Q: The target is the minor capsid protein from Ligilactobacillus: MIDLEERLQEAITSANLDLPTELYSGYLSGLDTPELRLMLLPGSQTIEEDMVGNKTRQFLAEVRMRDDDESRIQDTLYKIASFLDSEAFNLQSGNSSFTFTDLTITDFPHLIYADEGGKLIYTLDFSLTVDTYANGKD

The starting antibody Fv, numbered sequentially along each chain, is: VH: EVKLVESGGGLVQPGGSLKLSCAASGITFSKSYMSWVRQTPEKRLEWVAYISDKGSTAYYPDTVKGRFTISRDNAKNSLYLQMSSLRSEDTAMYYCARPGLGESSDDDEDVWGAGTTVTVSS VL: DIQMTQSPSSLSASLGGKVTITCKASQDIDNELAWYQHKPGKGPRLLIQYASILQPDIPSRFTGSGSGRDYSFSISNLEPEDIAIYYCLQYLDGFTFGGGTQLEIK

In silico complex, binder last:
């Protein structure tokens, strides 16, 4: 099991960003504010594969925030974006399932949903490039 | 083998209570978000409860909020739904589910049980 | 709340044929749309997520497409095992299923 999502969630929560709510991996409930969610998207792409099945893969990811306070959304997601976009950003697998190589912000925070009750969802979209291995380590 | 098995359904009168159980095997249960979803007699599917992997956060739509409680015991790989103040509109087939939406490895697949029937009738 | 309108509510088709089911969201759902198959005596089965991404071990004769508010699901080369109810699900904000489509095969 690739622990990329868990390590990413931990990296963001450990970065001292003063987030207004817990960031966790999963789905927006549609029932609470603020909500802050990380998800890797389906359909990762294999960029390269070697003869033993090791791969360079690109994952698409998003951090989404649901809230009725747009300033809080903007402040929160731009703090996360700045952290992810820093030159020092790195991830290390806890089970040797991947080696991190790069993170690229593909879309800075923008609105994707607004309801008549004043609830807003913004998304921060980015890609991660990692190497994965056909055989896991012992 | 990956499997979710529900139990605890049955016939109950309005205002009554039931507790549903779901036994999980073949998944990393302690790392999984879990749900209860029901199918009504009209064949509508409705999400009724969602719980975080550690059980620290649970969500309910207004239709069941205050009457249903989702909980989990990660040591026993078990998910629960405590239902109280049952109404006729709660009659449904109840499914335990681990949604697999999002990128996952082969062992994080979408998993649903076969369901347990709850009938609320006088 | 995001509403999902699924059409048709039922359809009948011949073995080896092709069917198409549609779902329309009340607003743009950013491809956060899945398709499920549900057979009697079993739990729902995820076929497609993110509008078009086929799940492992699902035959390529199942396809999904669409964007924004409008999504389509097709089954080609229909087999007897495809008799089921099919549902779309939006997961952008909460979870909302479409009303379902009962497929019969003659």
């Amino acid at each position: 099991m690739i622990d990329l999502e868990e390590r990413l969630q931990e990296a963001i929560t450990s970065a001292n960003l003063d987030l207004p709510t817990e960031l966790y991996s999963g789905y927006l409930s549609g029932l609470d504010t603020p909500e802050l969610r990380l998800m890797l998207l389906p359909g990762s792409q294999t960029i390269e594969e070697d003869m033993v099945g090791n791969k360079t893969r690109q994952f698409l990811a998003e951090v989404r925030m649901r809230d009725d306070d747009e300033s809080r959304i903007q402040d929160t997601l731009y703090k996360i974006a700045s952290f992810l976009d820093s030159e020092a950003f790195n991830l290390q697998s806890g089970n040797s399932s991947f080696t991190f190589t790069d993170l690229t912000i593909t879309d800075f925070p923008h609105l994707i949903y607004a309801d008549e009750g004043g609830k807003l969802i913004y998304t921060l979209d980015f890609s991660l490039t990692v190497d994965t291995y056909a055989n896991g380590k012992d | 083998e990956v499997k979710l098995v529900e139990s605890g359904g049955g016939l109950v009168q309005p205002g009554g209570s039931l507790k549903l159980s779901c036994a999980a095997s073949g998944i990393t249960f302690s790392k999984s978000y879990m749900s209860w979803v029901r199918q009504t007699p009209e064949k509508r599917l409705e999400w009724v409860a969602y719980i975080s992997d550690k059980g620290s956060t649970a969500y309910y739509p207004d239709t069941v909020k205050g009457r249903f409680t989702i909980s989990r015991d990660n040591a026993k790989n078990s998910l629960y739904l405590q239902m109280s103040s049952l109404r006729s509109e709660d009659t449904a087939m109840y499914y335990c589910a681990r949604p697999g939406l999002g990128e996952s490895s082969d062992d994080d697949e979408d998993v649903w049980g076969a369901g347990t029937t709850v009938t609320v009738s006088s | 709340d995001i509403q999902m309108t699924q059409s048709p509510s039922s359809l009948s088709a011949s073995l080896g044929g092709k069917v198409t089911i549609t779902c329309k969201a009340s607003q743009d759902i950013d491809n956060e749309l899945a398709w499920y198959q549900h057979k009697p005596g079993k739990g729902p089965r995820l076929l497609i997520q993110y509008a078009s991404i086929l799940q492992p071990d699902i035959p390529s004769r199942f396809t999904g497409s669409g964007s924004g508010r409008d999504y389509s699901f097709s089954i080609s080369n229909l087999e007897p095992e495809d008799i089921a109810i099919y549902y779309c699900l939006q997961y952008l904000d909460g979870f909302t299923f479409g009303g379902g489509t009962q497929l019969e095969i003659k």

A: Every structure and binding outcome here is a prediction, untested by experiment.

Q: I only have budget for variants that improve binding. Does heavy-chain G102Y with light-chain L92Y qualify?

A: It doesn't; predicted binding drops sharply. Heavy-chain G102 just grazes target residues M39 to P42, and light-chain L92 rests against target Y113. Two tyrosines may overcrowd these sites, but the variant cannot be placed reliably, so that is only an inference.

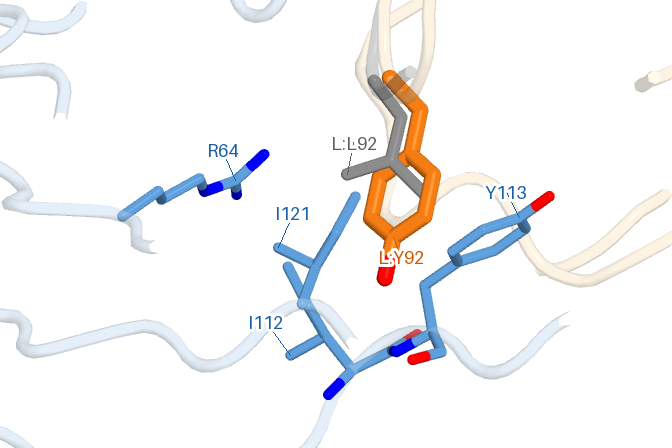
Light-chain L92Y overlaid on the earlier pose near target R64 and Y113, with the old side chain gray, the new orange and target residues blue. Throughout, dashed lines are the polar contacts of just the one model drawn; the description keeps to bonds found in a majority of the models.

Q: I'm worried heavy-chain D108P with light-chain D93E might wreck binding. Should I be?

A: Yes, binding is predicted to worsen greatly. Light-chain E93 keeps the salt bridge to target R66 and adds a hydrogen bond to Y113, but leaves I121 and sits near the negative D115. The longer acid may fit less well. Heavy-chain position 108 has no stable contact either way, though proline could reshape its loop, CDR-H3.

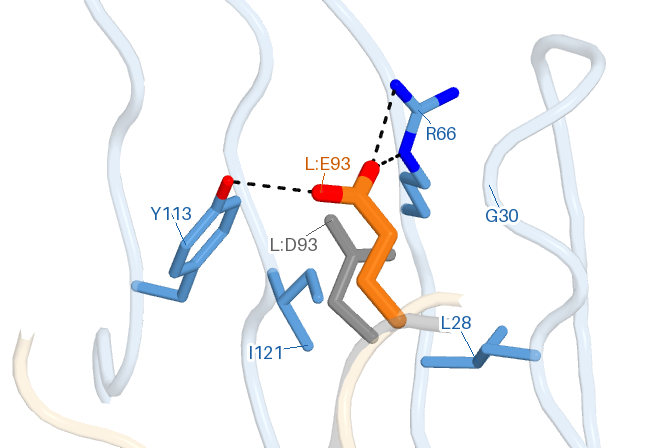
Light-chain D93E among target R66, Y113 and I121.

Q: Does the variant with light-chain I53V and D93T bind the target more tightly than the current lead?

A: No; modelled binding is weaker. Light-chain V53 touches target P42, as isoleucine does. Light-chain T93 still lies against target Y113 and I121, but is uncharged and forfeits the R66 salt bridge, which seems the likelier cause.

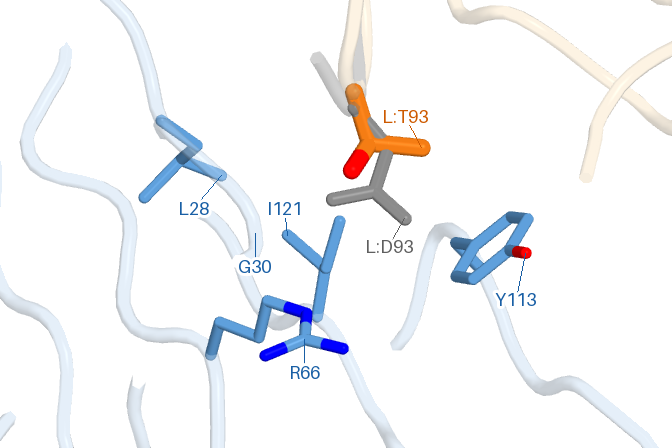
Light-chain D93T beside target R66, Y113 and I121.

Q: Would swapping the current lead for the variant with heavy-chain Y50I and L101I improve our hit?

A: No, a large predicted setback. Heavy-chain I101 preserves the packing and backbone hydrogen bond with target Y27, but heavy-chain I50 no longer reaches that ring. Heavy-chain P99 also loses target Y27, and heavy-chain E103 loses its backbone bond to target L40. Either change could be behind this wider loosening.

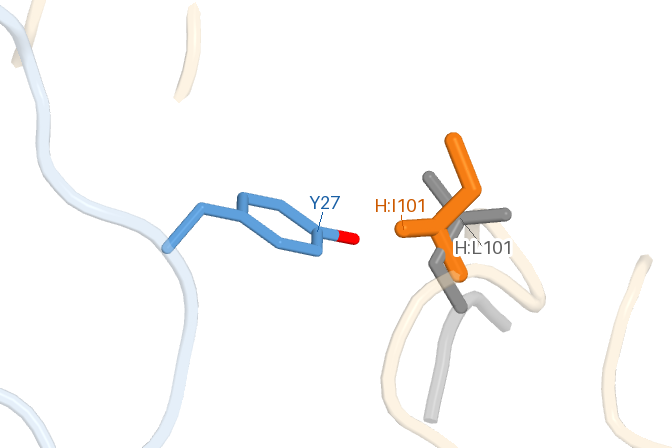
Heavy-chain L101I next to target Y27.

Q: True or false: relative to the current lead, heavy-chain P99L with light-chain N31G would favor binding.

A: True, by prediction, and this becomes the current lead. Heavy-chain L99 keeps the packing against target Y27 and adds a backbone hydrogen bond to it, perhaps because removing proline frees the backbone. Heavy-chain K31 also reaches target E6. Light-chain position 31 makes no lasting contact before or after, but could contribute indirectly.

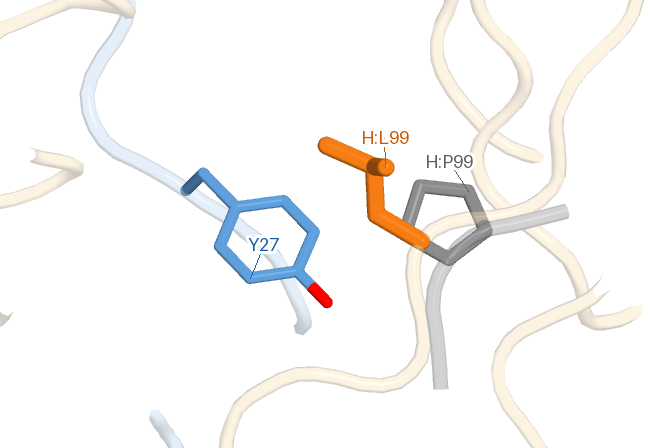
Heavy-chain P99L next to target Y27.

Q: Does the variant with heavy-chain Y50L and light-chain Q49Y bind more tightly than the current lead does?

A: No, it is expected to bind far less tightly. In the lead, heavy-chain Y50 leans on target Y27 and hydrogen-bonds to its backbone, while light-chain Q49, in the framework, meets target P42. Leucine lacks tyrosine's ring and hydroxyl, but with no trustworthy pose, neither change can be singled out.

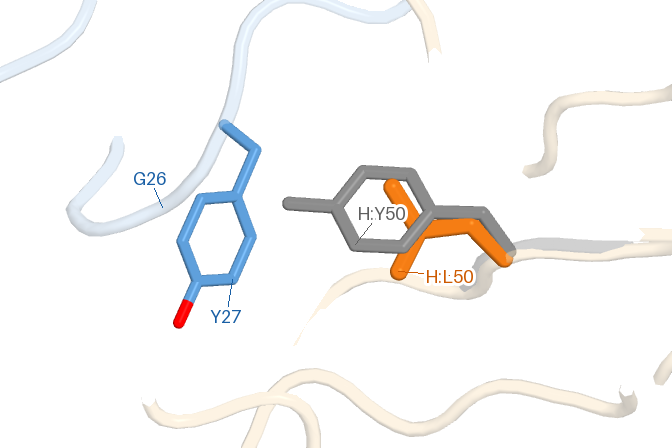
Heavy-chain Y50L overlaid on the earlier pose near target G26 and Y27.

Q: Does heavy-chain D107E with light-chain G94Q qualify for my budget?

A: It doesn't; computed binding falls steeply. In the lead, heavy-chain D107 touches target M1, and light-chain G94 pairs backbone to backbone with target L28. Such a close approach may depend on glycine's small size or flexibility, though the variant's placement is too uncertain to tell.

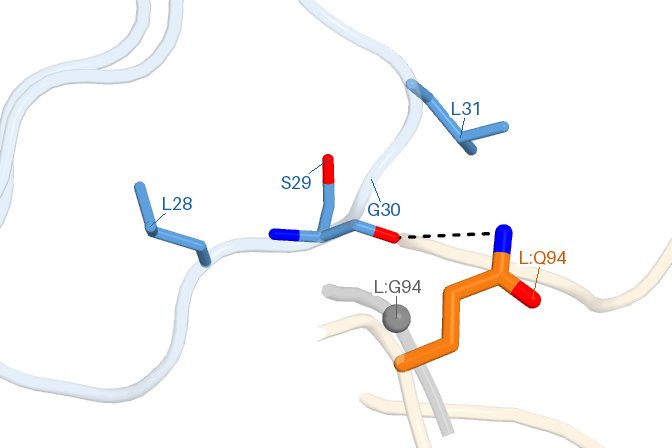
Light-chain G94Q beside target L28, S29, G30 and L31.

Q: I'm worried heavy-chain Y33W with light-chain L92G might wreck binding. Should I be?

A: No, the pair is predicted to enhance it, and both changes enter the current lead. The contacts don't readily explain why. Heavy-chain W33 keeps target Y24 but gives up S25 and G26, and light-chain G92 loses leucine's packing on target Y113 and I121. Heavy-chain E103 does gain contact with target P42 and a hydrogen bond to the S44 backbone, so the interface may settle differently.

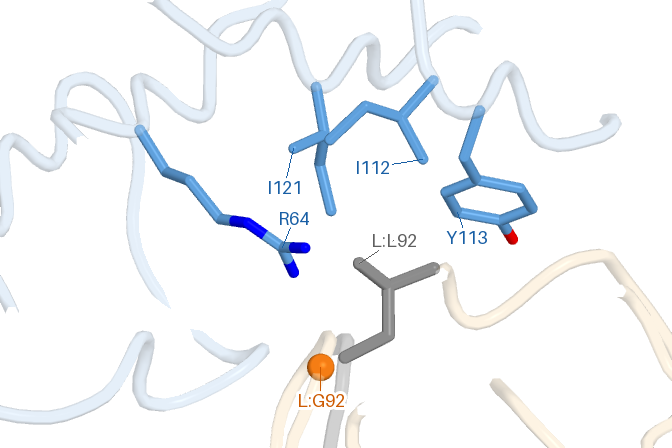
Light-chain L92G near target R64, Y113 and I121.

Q: Does the variant with heavy-chain W33Y and E103K hold the target more tightly than the current lead?

A: No; predicted binding is much weaker. Heavy-chain E103 forms a salt bridge with target R57 and hydrogen bonds with the backbones of L40, G43 and S44. Lysine trades all that for a salt bridge to target E5. Heavy-chain Y33 is a return to the starting residue, so the charge reversal probably does more of the harm.

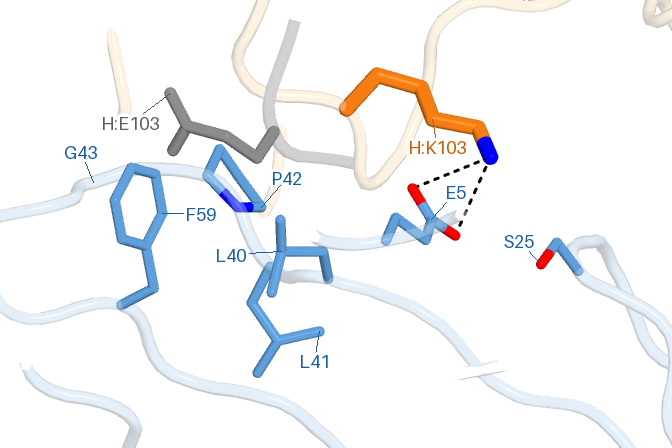
Heavy-chain E103K with target E5, L40, G43 and F59.

Q: Would moving to heavy-chain K31Y with light-chain F95L improve our hit?

A: No, it is modelled as a setback. Heavy-chain K31 has a salt bridge to target E6 in the lead, and light-chain F95 sits against target Y27. Neither replacement holds a steady contact, so the lost charge pair, the lost aromatic packing or both may be responsible.

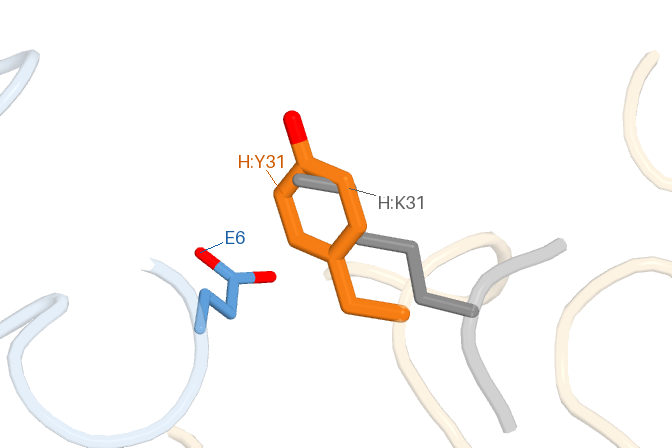
Heavy-chain K31Y near target E6.

Q: True or false: heavy-chain W33I with Y59D would favor binding over the current lead.

A: False; the pair is predicted to disfavor it. Heavy-chain I33 loses tryptophan's contact with target Y24. Heavy-chain Y59 spans target S29, L31 and D32 and hydrogen-bonds to R37, whereas aspartate keeps only L31 and brings a like charge near D32. Both sites seem to suit large aromatics.

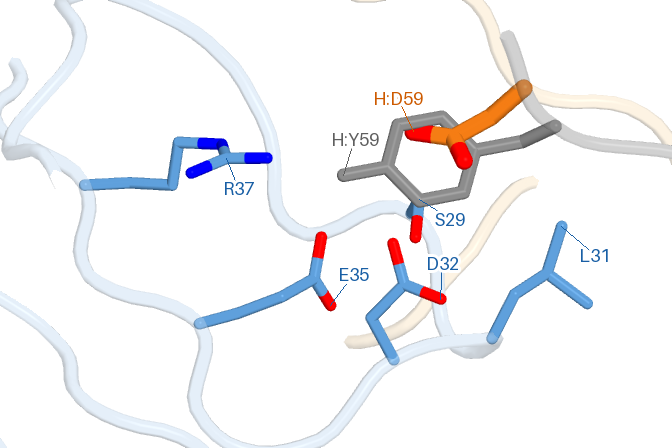
Heavy-chain Y59D among target S29, L31, D32 and R37.

Q: Does the variant with light-chain D30L and G94L bind more tightly than the current lead does?

A: No, far less tightly in the prediction, and no dependable pose emerges. Leucine cannot reproduce the salt bridge from light-chain D30 to target R64. At light-chain position 94, it may also obstruct the backbone pairing with target L28, as glutamine might.

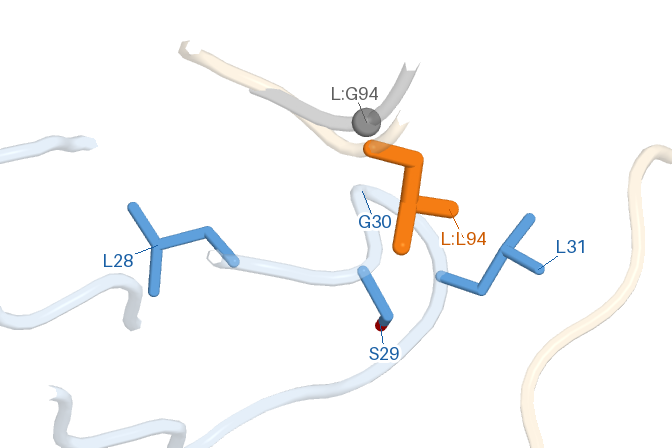
Light-chain G94L overlaid on the earlier pose beside target L28 to L31.

Q: My budget covers only better binders. Does heavy-chain L101M with light-chain D93Q qualify?

A: It doesn't; predicted binding goes down. Heavy-chain M101 retains leucine's contacts with target Y27. Light-chain Q93 gains a hydrogen bond to target Y113 but, like threonine, loses the R66 salt bridge. Taken with the glutamate trial, this suggests that both charge and length matter here.

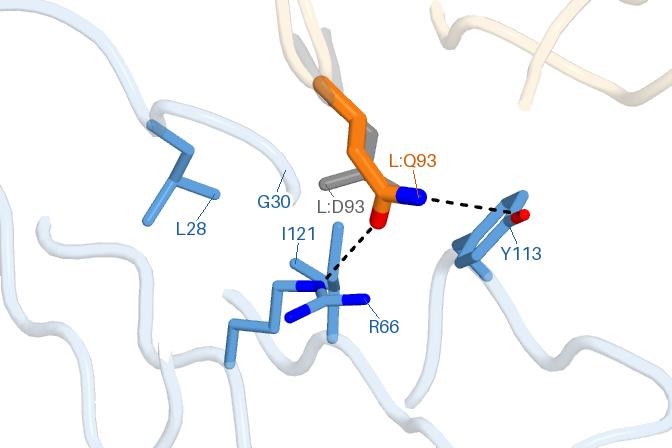
Light-chain D93Q among target G30, R66, Y113 and I121.

Q: Should I worry that heavy-chain D107K with light-chain G92L might wreck binding?

A: No, binding is expected to improve, and this becomes the current lead. Heavy-chain D107 only brushes target M1, whereas lysine forms a salt bridge with target E5. Nearby, heavy-chain S105 gains hydrogen bonds to target I2 and R57. Restoring light-chain L92 recovers packing against target Y113. The trial doesn't separate the two contributions.

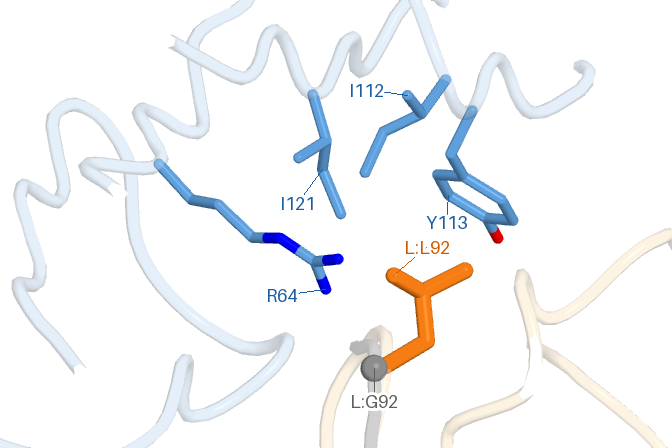
Light-chain G92L near target R64, Y113 and I121.

Q: Does the variant with heavy-chain D106G and light-chain G94Q bind more tightly than the current lead?

A: No; computed binding is far weaker. Heavy-chain D106 nestles against target I2, E5 and L40 and hydrogen-bonds to the backbone of L4 and E5, at the start of a helix. Glycine has no side chain to do that, and light-chain G94 is again replaced. Either could matter, as the variant has no reliable placement.

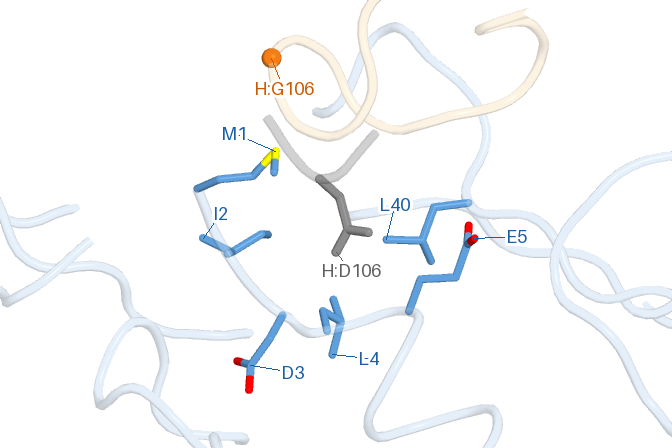
Heavy-chain D106G overlaid on the earlier pose near target I2, L4, E5 and L40.

Q: Would swapping the current lead for the variant with light-chain D30L and L92E improve our hit?

A: No, a major predicted setback, with the pose left uncertain. Light-chain D30L removes the acid paired with target R64, while light-chain L92E puts a charge where leucine lies against target Y113. Each plausibly mismatches its neighbor's chemistry.

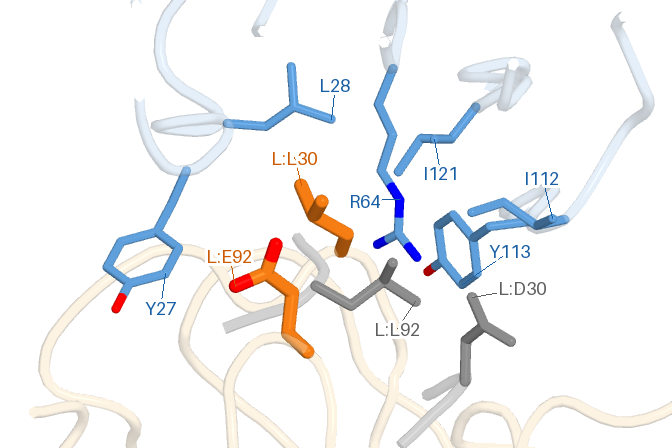
Light-chain L92E and D30L near target R64, I112, Y113 and I121.

Q: True or false: relative to the current lead, heavy-chain G102L with light-chain I53T would favor binding.

A: False; it strongly disfavors binding in the model. Heavy-chain L102 gains contacts with target Y27 and M39, but neighboring heavy-chain E103 loses its packing and backbone bond with target L40. Added bulk may displace the loop, which would also fit the tyrosine trial. Light-chain T53 loses target P42 as well.

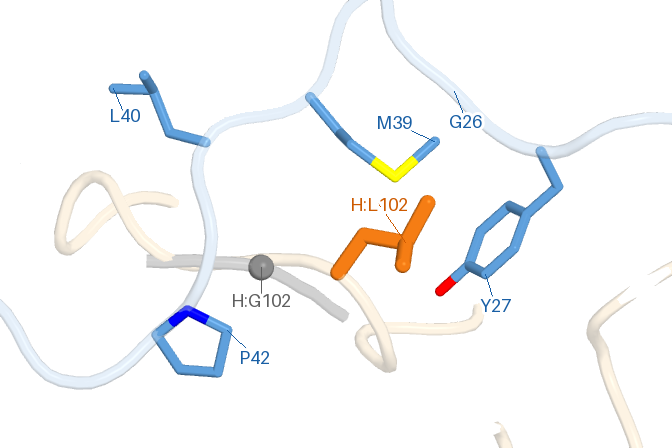
Heavy-chain G102L among target Y27, M39, L40 and P42.

Q: Which design comes out best overall?

A: The one carrying heavy-chain Y33W, P99L and D107K and light-chain N31G, with light-chain position 92 back at leucine. Its interface is modelled with confidence, and its predicted binding is far better than the starting design's.

Its sequence is: VH: EVKLVESGGGLVQPGGSLKLSCAASGITFSKSWMSWVRQTPEKRLEWVAYISDKGSTAYYPDTVKGRFTISRDNAKNSLYLQMSSLRSEDTAMYYCARLGLGESSDKDEDVWGAGTTVTVSS VL: DIQMTQSPSSLSASLGGKVTITCKASQDIDGELAWYQHKPGKGPRLLIQYASILQPDIPSRFTGSGSGRDYSFSISNLEPEDIAIYYCLQYLDGFTFGGGTQLEIK

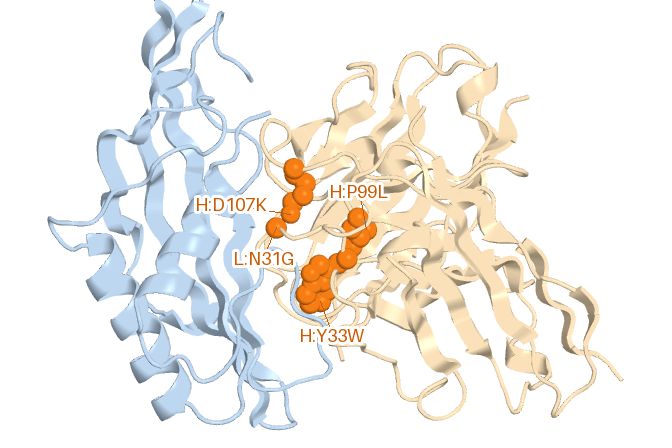
The whole final complex, target pale blue and binder pale orange, with side chains that differ from the start as orange spheres.

Q: What does this target want from a binder?

A: The predictions favor hydrophobic packing around two target tyrosines: heavy-chain L99 and L101 and light-chain F95 against target Y27, and light-chain L92 against target Y113. Large aromatics suit heavy-chain positions 33 and 59, which meet target Y24 and the loop from S29 to D32.

They also favor matched charges. Heavy-chain E103 pairs with target R57, light-chain D30 and E32 with target R64, and the short acid at light-chain D93 with target R66. Heavy-chain K31 and K107 meet target E6 and E5, while heavy-chain D106 bonds to the backbone of that helix.

Because the changes come in pairs, single-position lessons remain inferences. Even so, the predictions argue against removing those salt bridges, replacing heavy-chain Y50 with an aliphatic residue, or adding bulk at heavy-chain G102 or light-chain G94, where glycine seems to let the binder's backbone pair with the target's.